The surface that this nanobody covered on 3-aminobutyryl-CoA ammonia lyase from Acetoanaerobium sticklandii was a patchwork of loops and strands. It took in a glycine-rich loop, a hydrophobic stretch and a segment with many charged side chains.

Target sequence: MKSVLKIRMSAHDAHYGGGLVDGARMLQLFGDVATELLIMNDGDEGLFKAYDMVEFMAPVFAGDYIEVEGSITEQGNTSRKMIFEARKVIVPRTDINDSACDVLETPIVVCRASGTCVVPKDKQRK

Starting nanobody: EVQLLESGGGEVQPGGSLRLSCAASGFTFSSSHMSWYRQAPGKQREWVSVITNKDATLYAESVKGRFTISRDNAKNTLYLQMSSLRAEDTAVYYCVRIVGGGDSDGPGGLMYWGQGTLVTVKP

On the target, those regions ran from Tyr16 to Asp22, Phe56 to Phe61, and Lys88 to Ile108. Numbering is sequential along each chain, with no antibody scheme applied to the nanobody's framework or its binding loops, CDR1 to CDR3. Each effect reflects how a structure prediction model rated the interface, so structures and outcomes were computed, not measured.

Every variant was made from the template, meaning the best design so far, and compared with it. The first template was the starting nanobody, which the model could not place reliably on the target.

## Variant 1: D103Y

In the binder's CDR3, Asp103, whose contacts were unknown, became an aromatic tyrosine. The variant came out about level in the prediction, and the template stayed. Its placement was still uncertain, so this ring alone apparently could not anchor the loop.

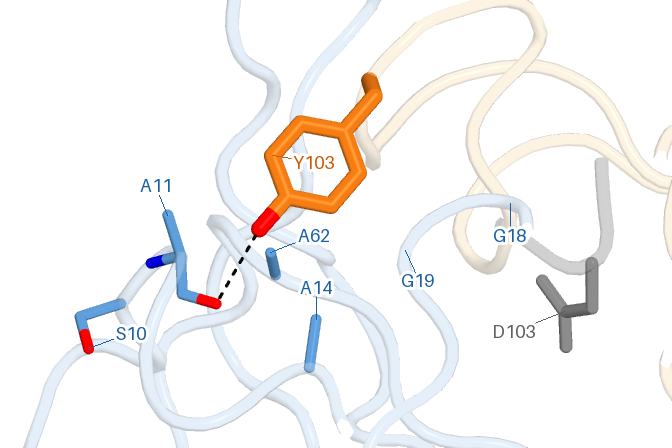
D103Y near target Ser10, Ala11, Ala14 and Ala62, with the old binder overlaid on the new pose, the old side chain gray, the new one orange and target residues blue. Here and below, any dashes link polar atoms that lie close in one sampled model; a bond that most other predictions lack is treated as absent in the text.

## Variant 2: M111D

Met111, also in CDR3 and without an assignable partner, gave way to a short, acidic aspartate. The prediction put the two designs roughly even, and the mutation was not kept. Neither had a dependable pose in which to judge the added charge.

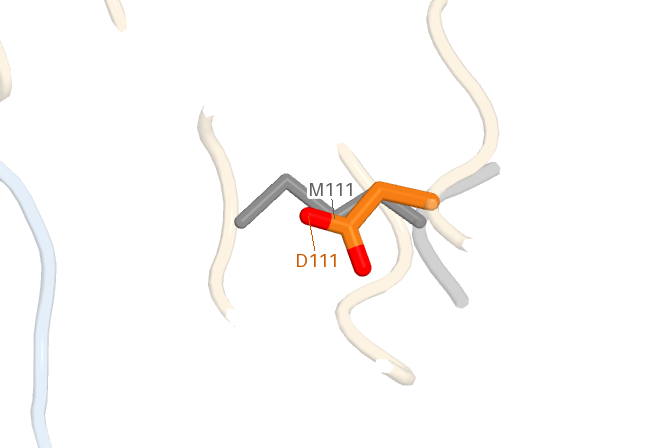
M111D, with no target residue close enough to draw.

## Variant 3: H33M

This mutation exchanged the polar ring of CDR1's His33, whose contacts were likewise undefined, for a flexible methionine. It came out behind in the prediction and was dropped. The ring may have been useful, but the unsettled placement offered no structural explanation.

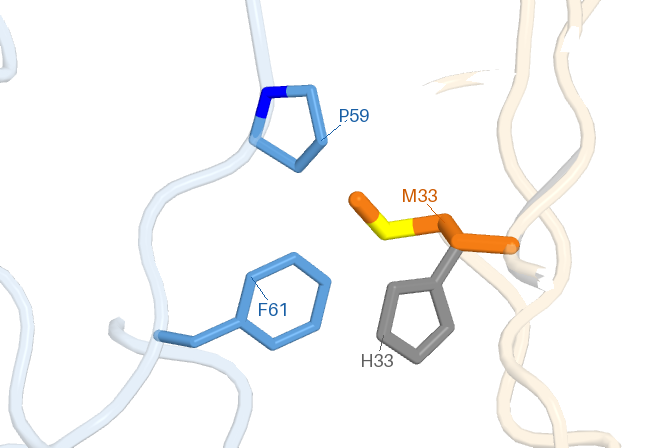
H33M near target Pro59 and Phe61, with the old binder overlaid on the new pose.

## Variant 4: K54E, L58M, D103Y

In CDR2, the charge of Lys54 was reversed and Leu58 became methionine, while Asp103 in CDR3 again became tyrosine. None of the old residues had reliable contacts. Coming out slightly ahead in the prediction, this variant became the template.

A defined pose now emerged. Binder Glu54 lay against target Gly17 and Gly18, Met58 against target Leu20 and Phe56, and Tyr103 against target Phe61 and Lys88. Hydrophobic contact from two loops may have helped settle the binder, but no single mutation could be credited, and D103Y alone had made little difference.

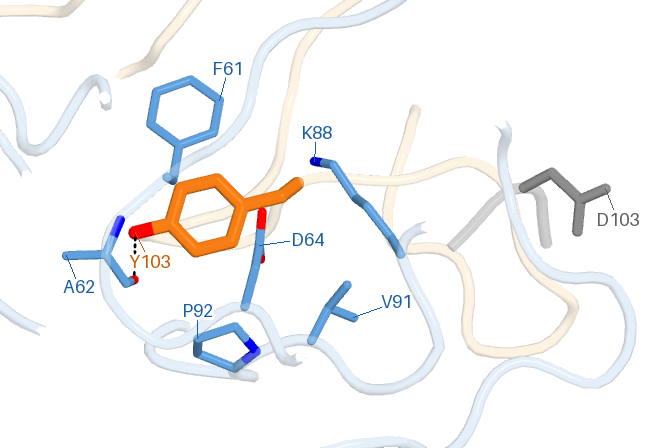
D103Y near target Phe61, Lys88, Val91 and Pro92, with the old binder overlaid on the new pose.

## Variant 5: T52F, Y103W, L110W

Thr52 in CDR2 had hydrogen-bonded to the backbone of target Gly17 and rested against Gly18 and Leu20. In CDR3, Tyr103 had met target Phe61 and Lys88, and Leu110 had met target Arg93. With larger aromatic residues at all three positions, the variant came out behind in the prediction and was discarded.

The pose became uncertain. Phenylalanine lacks threonine's hydroxyl and might have crowded the target loop, though either tryptophan could also have been responsible.

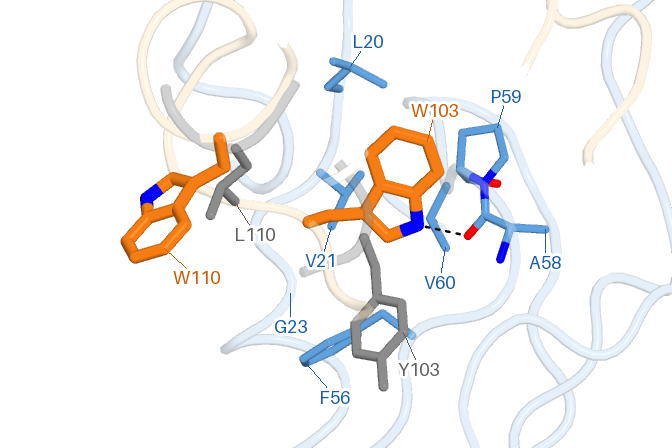
Y103W and L110W near target Leu20, Phe56 and Pro59, with the old binder overlaid on the new pose.

## Variant 6: D55G

Asp55 in CDR2, which had no consistent partner on the target, lost its side chain. The result was about level in the prediction, leaving the template unchanged. Gly55 found no partner either, and binder Tyr103 lost contact with target Lys88. The aspartate probably contributed little to the interface.

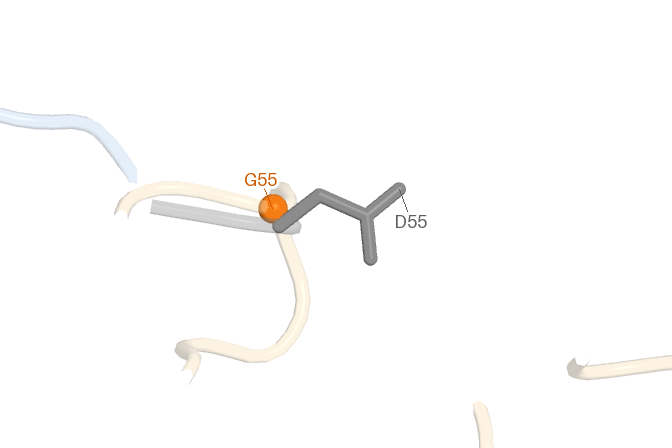
D55G, with no target residue near enough to show.

## Variant 7: N53Y, T57W, M58W

Three CDR2 residues became aromatic. Asn53 had grazed target Gly18, Thr57 had grazed target Leu20, and Met58 had lain against target Leu20 and Phe56. In the prediction this combination came out behind, so it was not kept. It could no longer be placed reliably, perhaps because the rings needed more room than the target loop allowed.

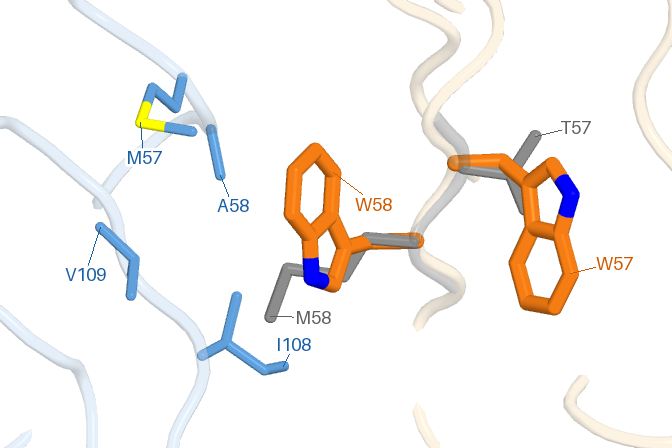
M58W and T57W near target Met57, Ala58, Ile108 and Val109, with the old binder overlaid on the new pose.

## Variant 8: A56Y, M58W, G108M

In CDR2, Ala56 had nestled against target Tyr16 and Gly17, and Met58 against target Leu20 and Phe56. The backbone of CDR3's Gly108 had hydrogen-bonded to target Arg93. Enlarging all three left the variant behind in the prediction, and the template stood.

No trustworthy pose remained. Crowding was again plausible, but M58W, shared with the previous variant, was never tested alone.

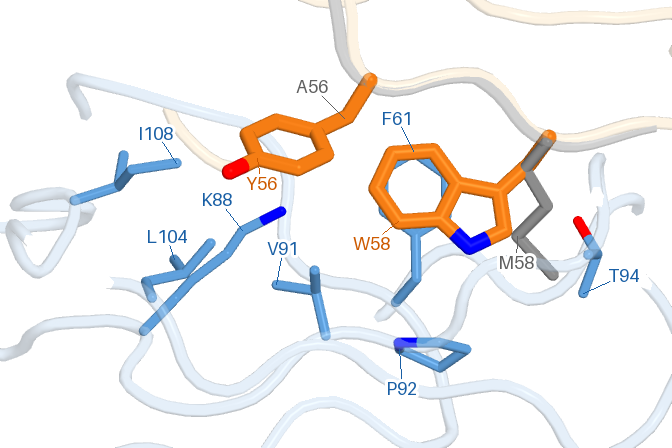
A56Y and M58W near target Phe61, Lys88, Leu104 and Ile108, with the old binder overlaid on the new pose.

## Variant 9: T52N, M58I, P107R

Binder Thr52, hydrogen-bonded to target Gly17, became asparagine, and Met58, beside target Leu20 and Phe56, became isoleucine. In CDR3, arginine replaced Pro107, which had leaned on target Glu105. The set came out behind in the prediction and was dropped.

With the placement uncertain, no salt bridge to target Glu105 could be inferred. Altered shapes in CDR2 or the loss of proline's rigidity might have been the cause.

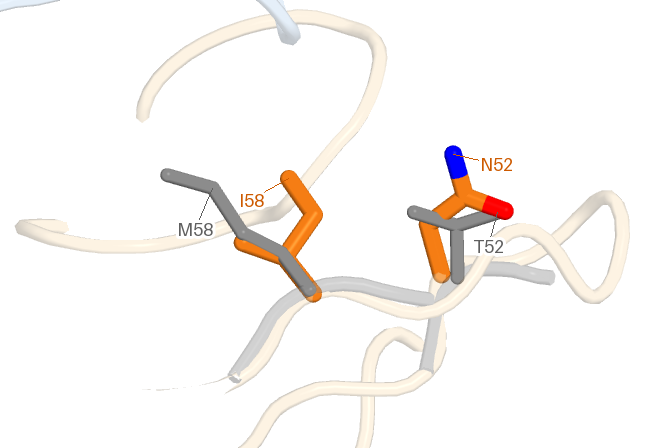
T52N and M58I, with the old binder overlaid on the new pose and no target residue close enough to draw.

## Variant 10: E54G

Glycine replaced CDR2's Glu54, which had lain along target Gly17 and Gly18. This variant came out ahead in the prediction and became the template.

Gly54 only brushed target Gly18, while binder Met58 traded its contact with target Phe56 for one with Asp22. A more flexible CDR2 may have settled differently, but the contacts did not clearly explain the gain.

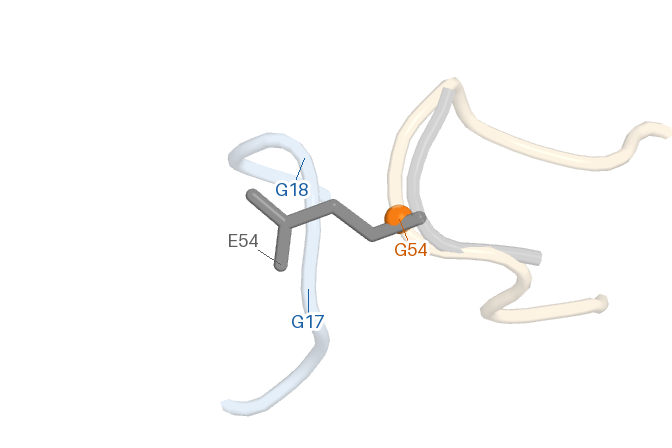
E54G beside target Gly17 and Gly18.

## Variant 11: A56D

Ala56 in CDR2, tucked against target Tyr16 and Gly17, became aspartate. The prediction put this variant far behind, and alanine stayed.

The defined pose was lost through this one mutation. A methyl group sits comfortably against an aromatic ring and backbone, whereas a carboxylate is larger and costly to remove from water. Size, charge or both probably mattered.

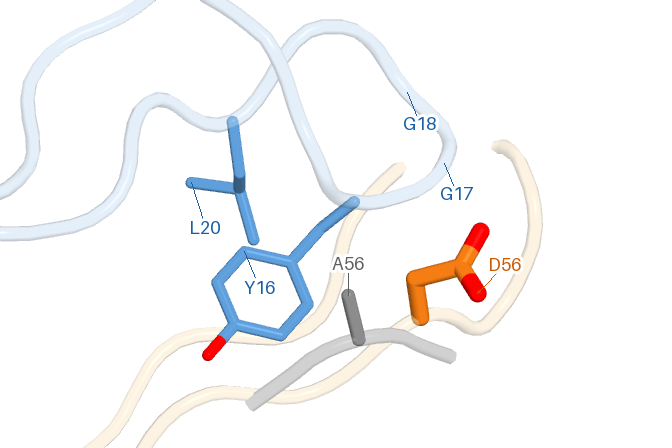
A56D beside target Tyr16, Gly17, Gly18 and Leu20.

## Variant 12: G54E, M58L, M111D

Binder Gly54, in faint contact with target Gly18, returned to glutamate, and Met58, against target Leu20 and Asp22, returned to leucine. Met111, without a regular partner, became aspartate. Together they came out ahead in the prediction, and all three entered the template.

Glu54 lay against target Gly17 and Gly18 and now hydrogen-bonded to the Gly18 backbone. Leu58 met target Tyr16 and Leu20, while Asp111 made no lasting contact. CDR3 also shifted: Ile98 gained contact with target Phe61, Val99 moved from target Asp95 to Arg93, and the Gly100 backbone hydrogen-bonded to target Lys88. Binder Tyr103 and Leu110 let go of target Ile108 and Arg93, respectively.

Since removing Glu54 had helped earlier, its value may have depended on the accompanying residues. The gain could be assigned only to the combination.

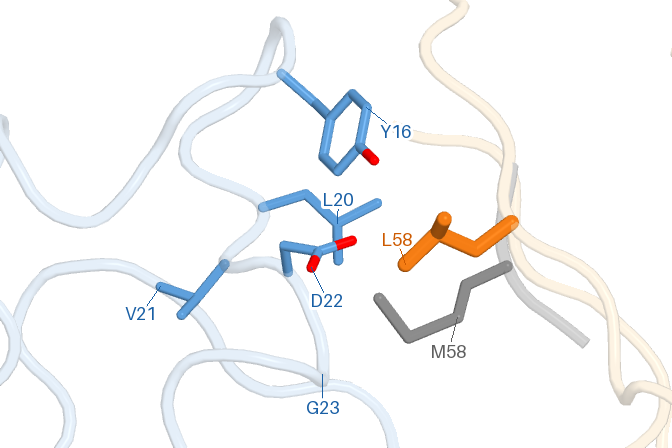
M58L among target Tyr16, Leu20, Val21 and Asp22.

## Variant 13: G102M

Gly102 in CDR3 had only skimmed target Ala58 and Ile108. With methionine there, the variant came out far behind in the prediction and was discarded. The model could not settle on a placement. Glycine permits backbone angles that other residues resist, so the loop may have needed that freedom, or simply lacked room.

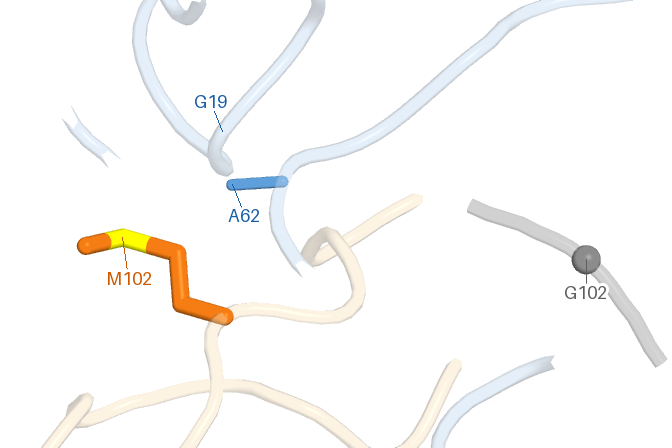
G102M near target Gly19 and Ala62, with the old binder overlaid on the new pose.

## Variant 14: V99W, G108N, L110Q

All three mutations lay in CDR3, where Val99 had rested on target Arg93, Gly108 had brushed target Glu105, and Leu110 had met target Leu104. The variant fell far behind in the prediction, and none was retained.

New contacts could not be assigned reliably. Bulk at 99, reduced flexibility at 108 and polarity against a target leucine were all possible causes.

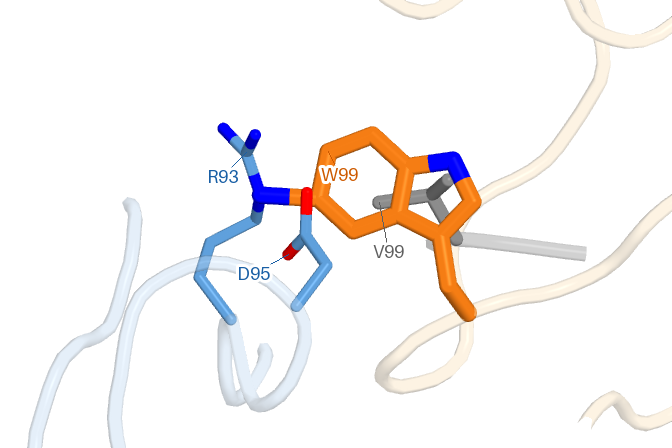
V99W beside target Arg93 and Asp95.

## Variant 15: T52S

Thr52 in CDR2 had hydrogen-bonded to the target's Gly17 backbone and pressed against Gly18 and Leu20. Serine, which has the hydroxyl without the methyl, came out ahead in the prediction and was carried into the template.

Ser52 kept the hydrogen bond and gave up the other contacts. The hydroxyl was therefore probably the useful part, and the methyl may have been a little tight against the target loop.

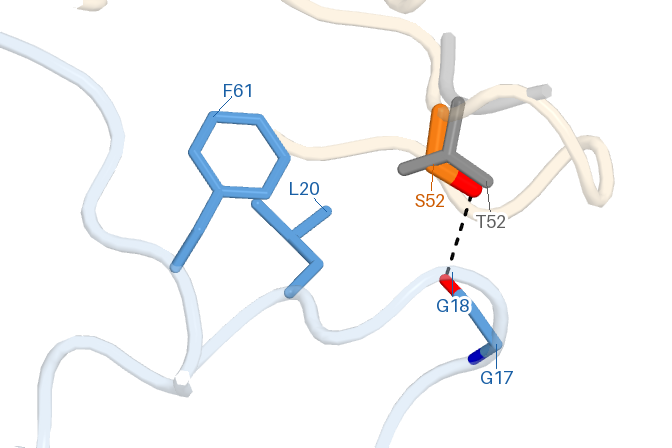
T52S near target Gly17, Gly18, Leu20 and Phe61.

## Variant 16: V50Y

Tyrosine replaced Val50 of CDR2, which had sat against target Leu20 and Pro59. In the prediction the variant came out far behind, so valine remained. The pose became unreliable, suggesting that valine filled a compact hydrophobic space that could not take a large ring with a polar tip.

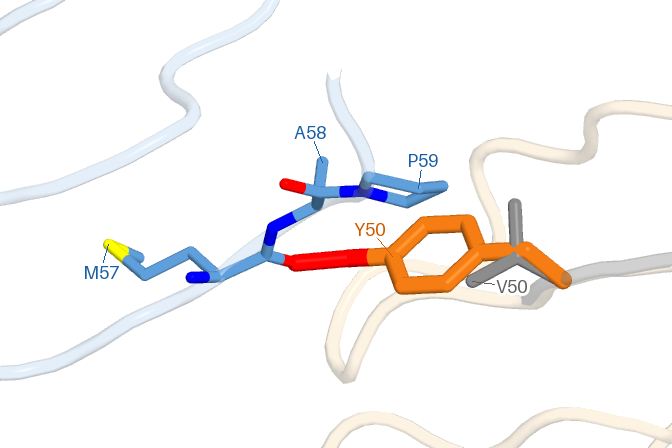
V50Y near target Met57, Ala58 and Pro59, with the old binder overlaid on the new pose.

## Variant 17: N53H, E54L, P107H

In CDR2, Asn53 had grazed target Gly18, while Glu54 had touched target Gly17 and Gly18 and hydrogen-bonded to the latter's backbone. CDR3's Pro107 had rested on target Glu105, its backbone hydrogen-bonded to target Thr106. Their replacements came out far behind in the prediction and were dropped.

Here a defined pose survived. His53 met target Gly18, Leu54 covered both glycines without the hydrogen bond, and His107 touched and hydrogen-bonded to target Thr106 but left Glu105. Binder Val99 gained target Asp95, and Tyr103 gained target Leu104 and Ile108. However, binder Gly100 lost its bond to target Lys88, and Leu110 parted from target Leu104. The lost interactions may have outweighed the added ones.

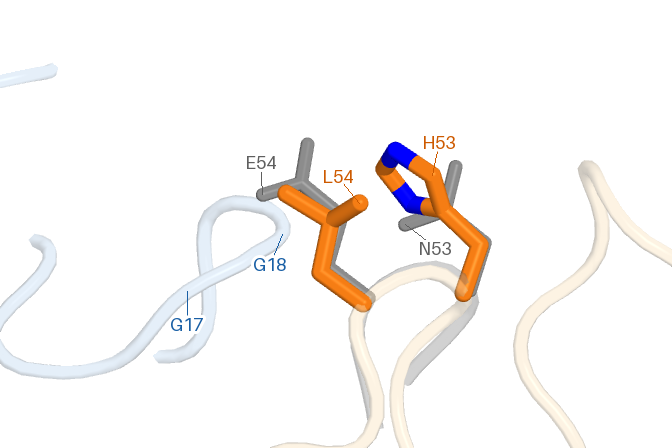
E54L and N53H beside target Gly17 and Gly18.

## Variant 18: L58M, Y103P, D111F

Binder Leu58 had lain against target Tyr16 and Leu20, Tyr103 had only just reached target Ile108, and Asp111 had lacked a consistent partner. With methionine, proline and phenylalanine in their places, the variant came out far behind in the prediction, and the template held.

Contacts at these positions hardly changed. Elsewhere, binder Ser52 and Val99 gained target Leu20 and Asp95, respectively, but binder His33 lost target Gly18, and framework Trp47 lost target Phe56 and Met57. The harm was probably indirect, perhaps through a reshaped CDR3 that tilted the binder.

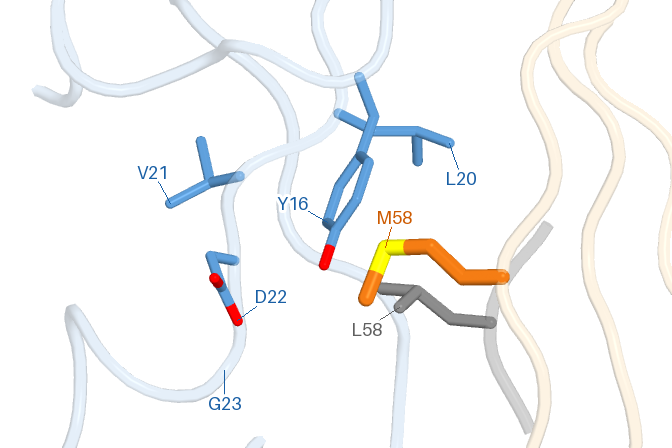
L58M among target Tyr16, Leu20, Val21 and Asp22.

## The resulting design and the target's preferences

The best design was variant 15, which came out far ahead of the start in the prediction, with a moderately confident interface. It carried T52S, K54E, D103Y and M111D.

Final nanobody: EVQLLESGGGEVQPGGSLRLSCAASGFTFSSSHMSWYRQAPGKQREWVSVISNEDATLYAESVKGRFTISRDNAKNTLYLQMSSLRAEDTAVYYCVRIVGGGYSDGPGGLDYWGQGTLVTVKP

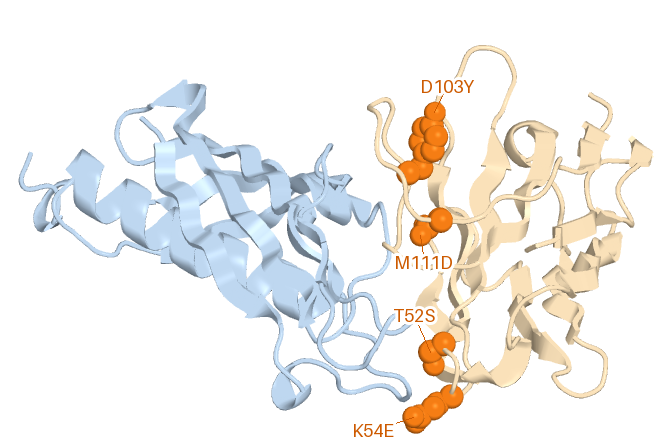
The whole final complex, with the target pale blue, the binder pale orange and side chains that differ from the start as orange spheres.

At the target's glycine-rich loop, the predictions favored a compact CDR2 that could hydrogen-bond to backbone. That meant a small hydroxyl at binder position 52 for target Gly17 and a small, uncharged Ala56 against target Tyr16. Binder Glu54 bonded to target Gly18, although glycine had done better in an earlier template.

The modelled hydrophobic contacts came from binder Val50 and Leu58, modest aliphatic residues around target Leu20, and from the broad ring of Trp47 across target Phe56 to Pro59. Binder His33 and Ile98 both met target Phe61.

Along the charged segment, the favored CDR3 used backbone hydrogen bonds, from Gly100 and Gly101 to target Lys88 and from Pro107 to target Thr106. Its nonpolar Val99, Pro107 and Leu110 rested on target Arg93, Glu105 and Leu104, respectively. Binder Tyr103 and Asp111 ended with little or no direct contact, and neither had helped alone.

The predictions argued most clearly against a large ring at binder position 50, aspartate at 56 and a long side chain at 102, and less strongly against methionine at 33. Combinations adding several bulky residues also fell behind. Overall, they favored close-fitting side chains, preserved hydrogen bonds to backbone and an intact run of glycines in CDR3.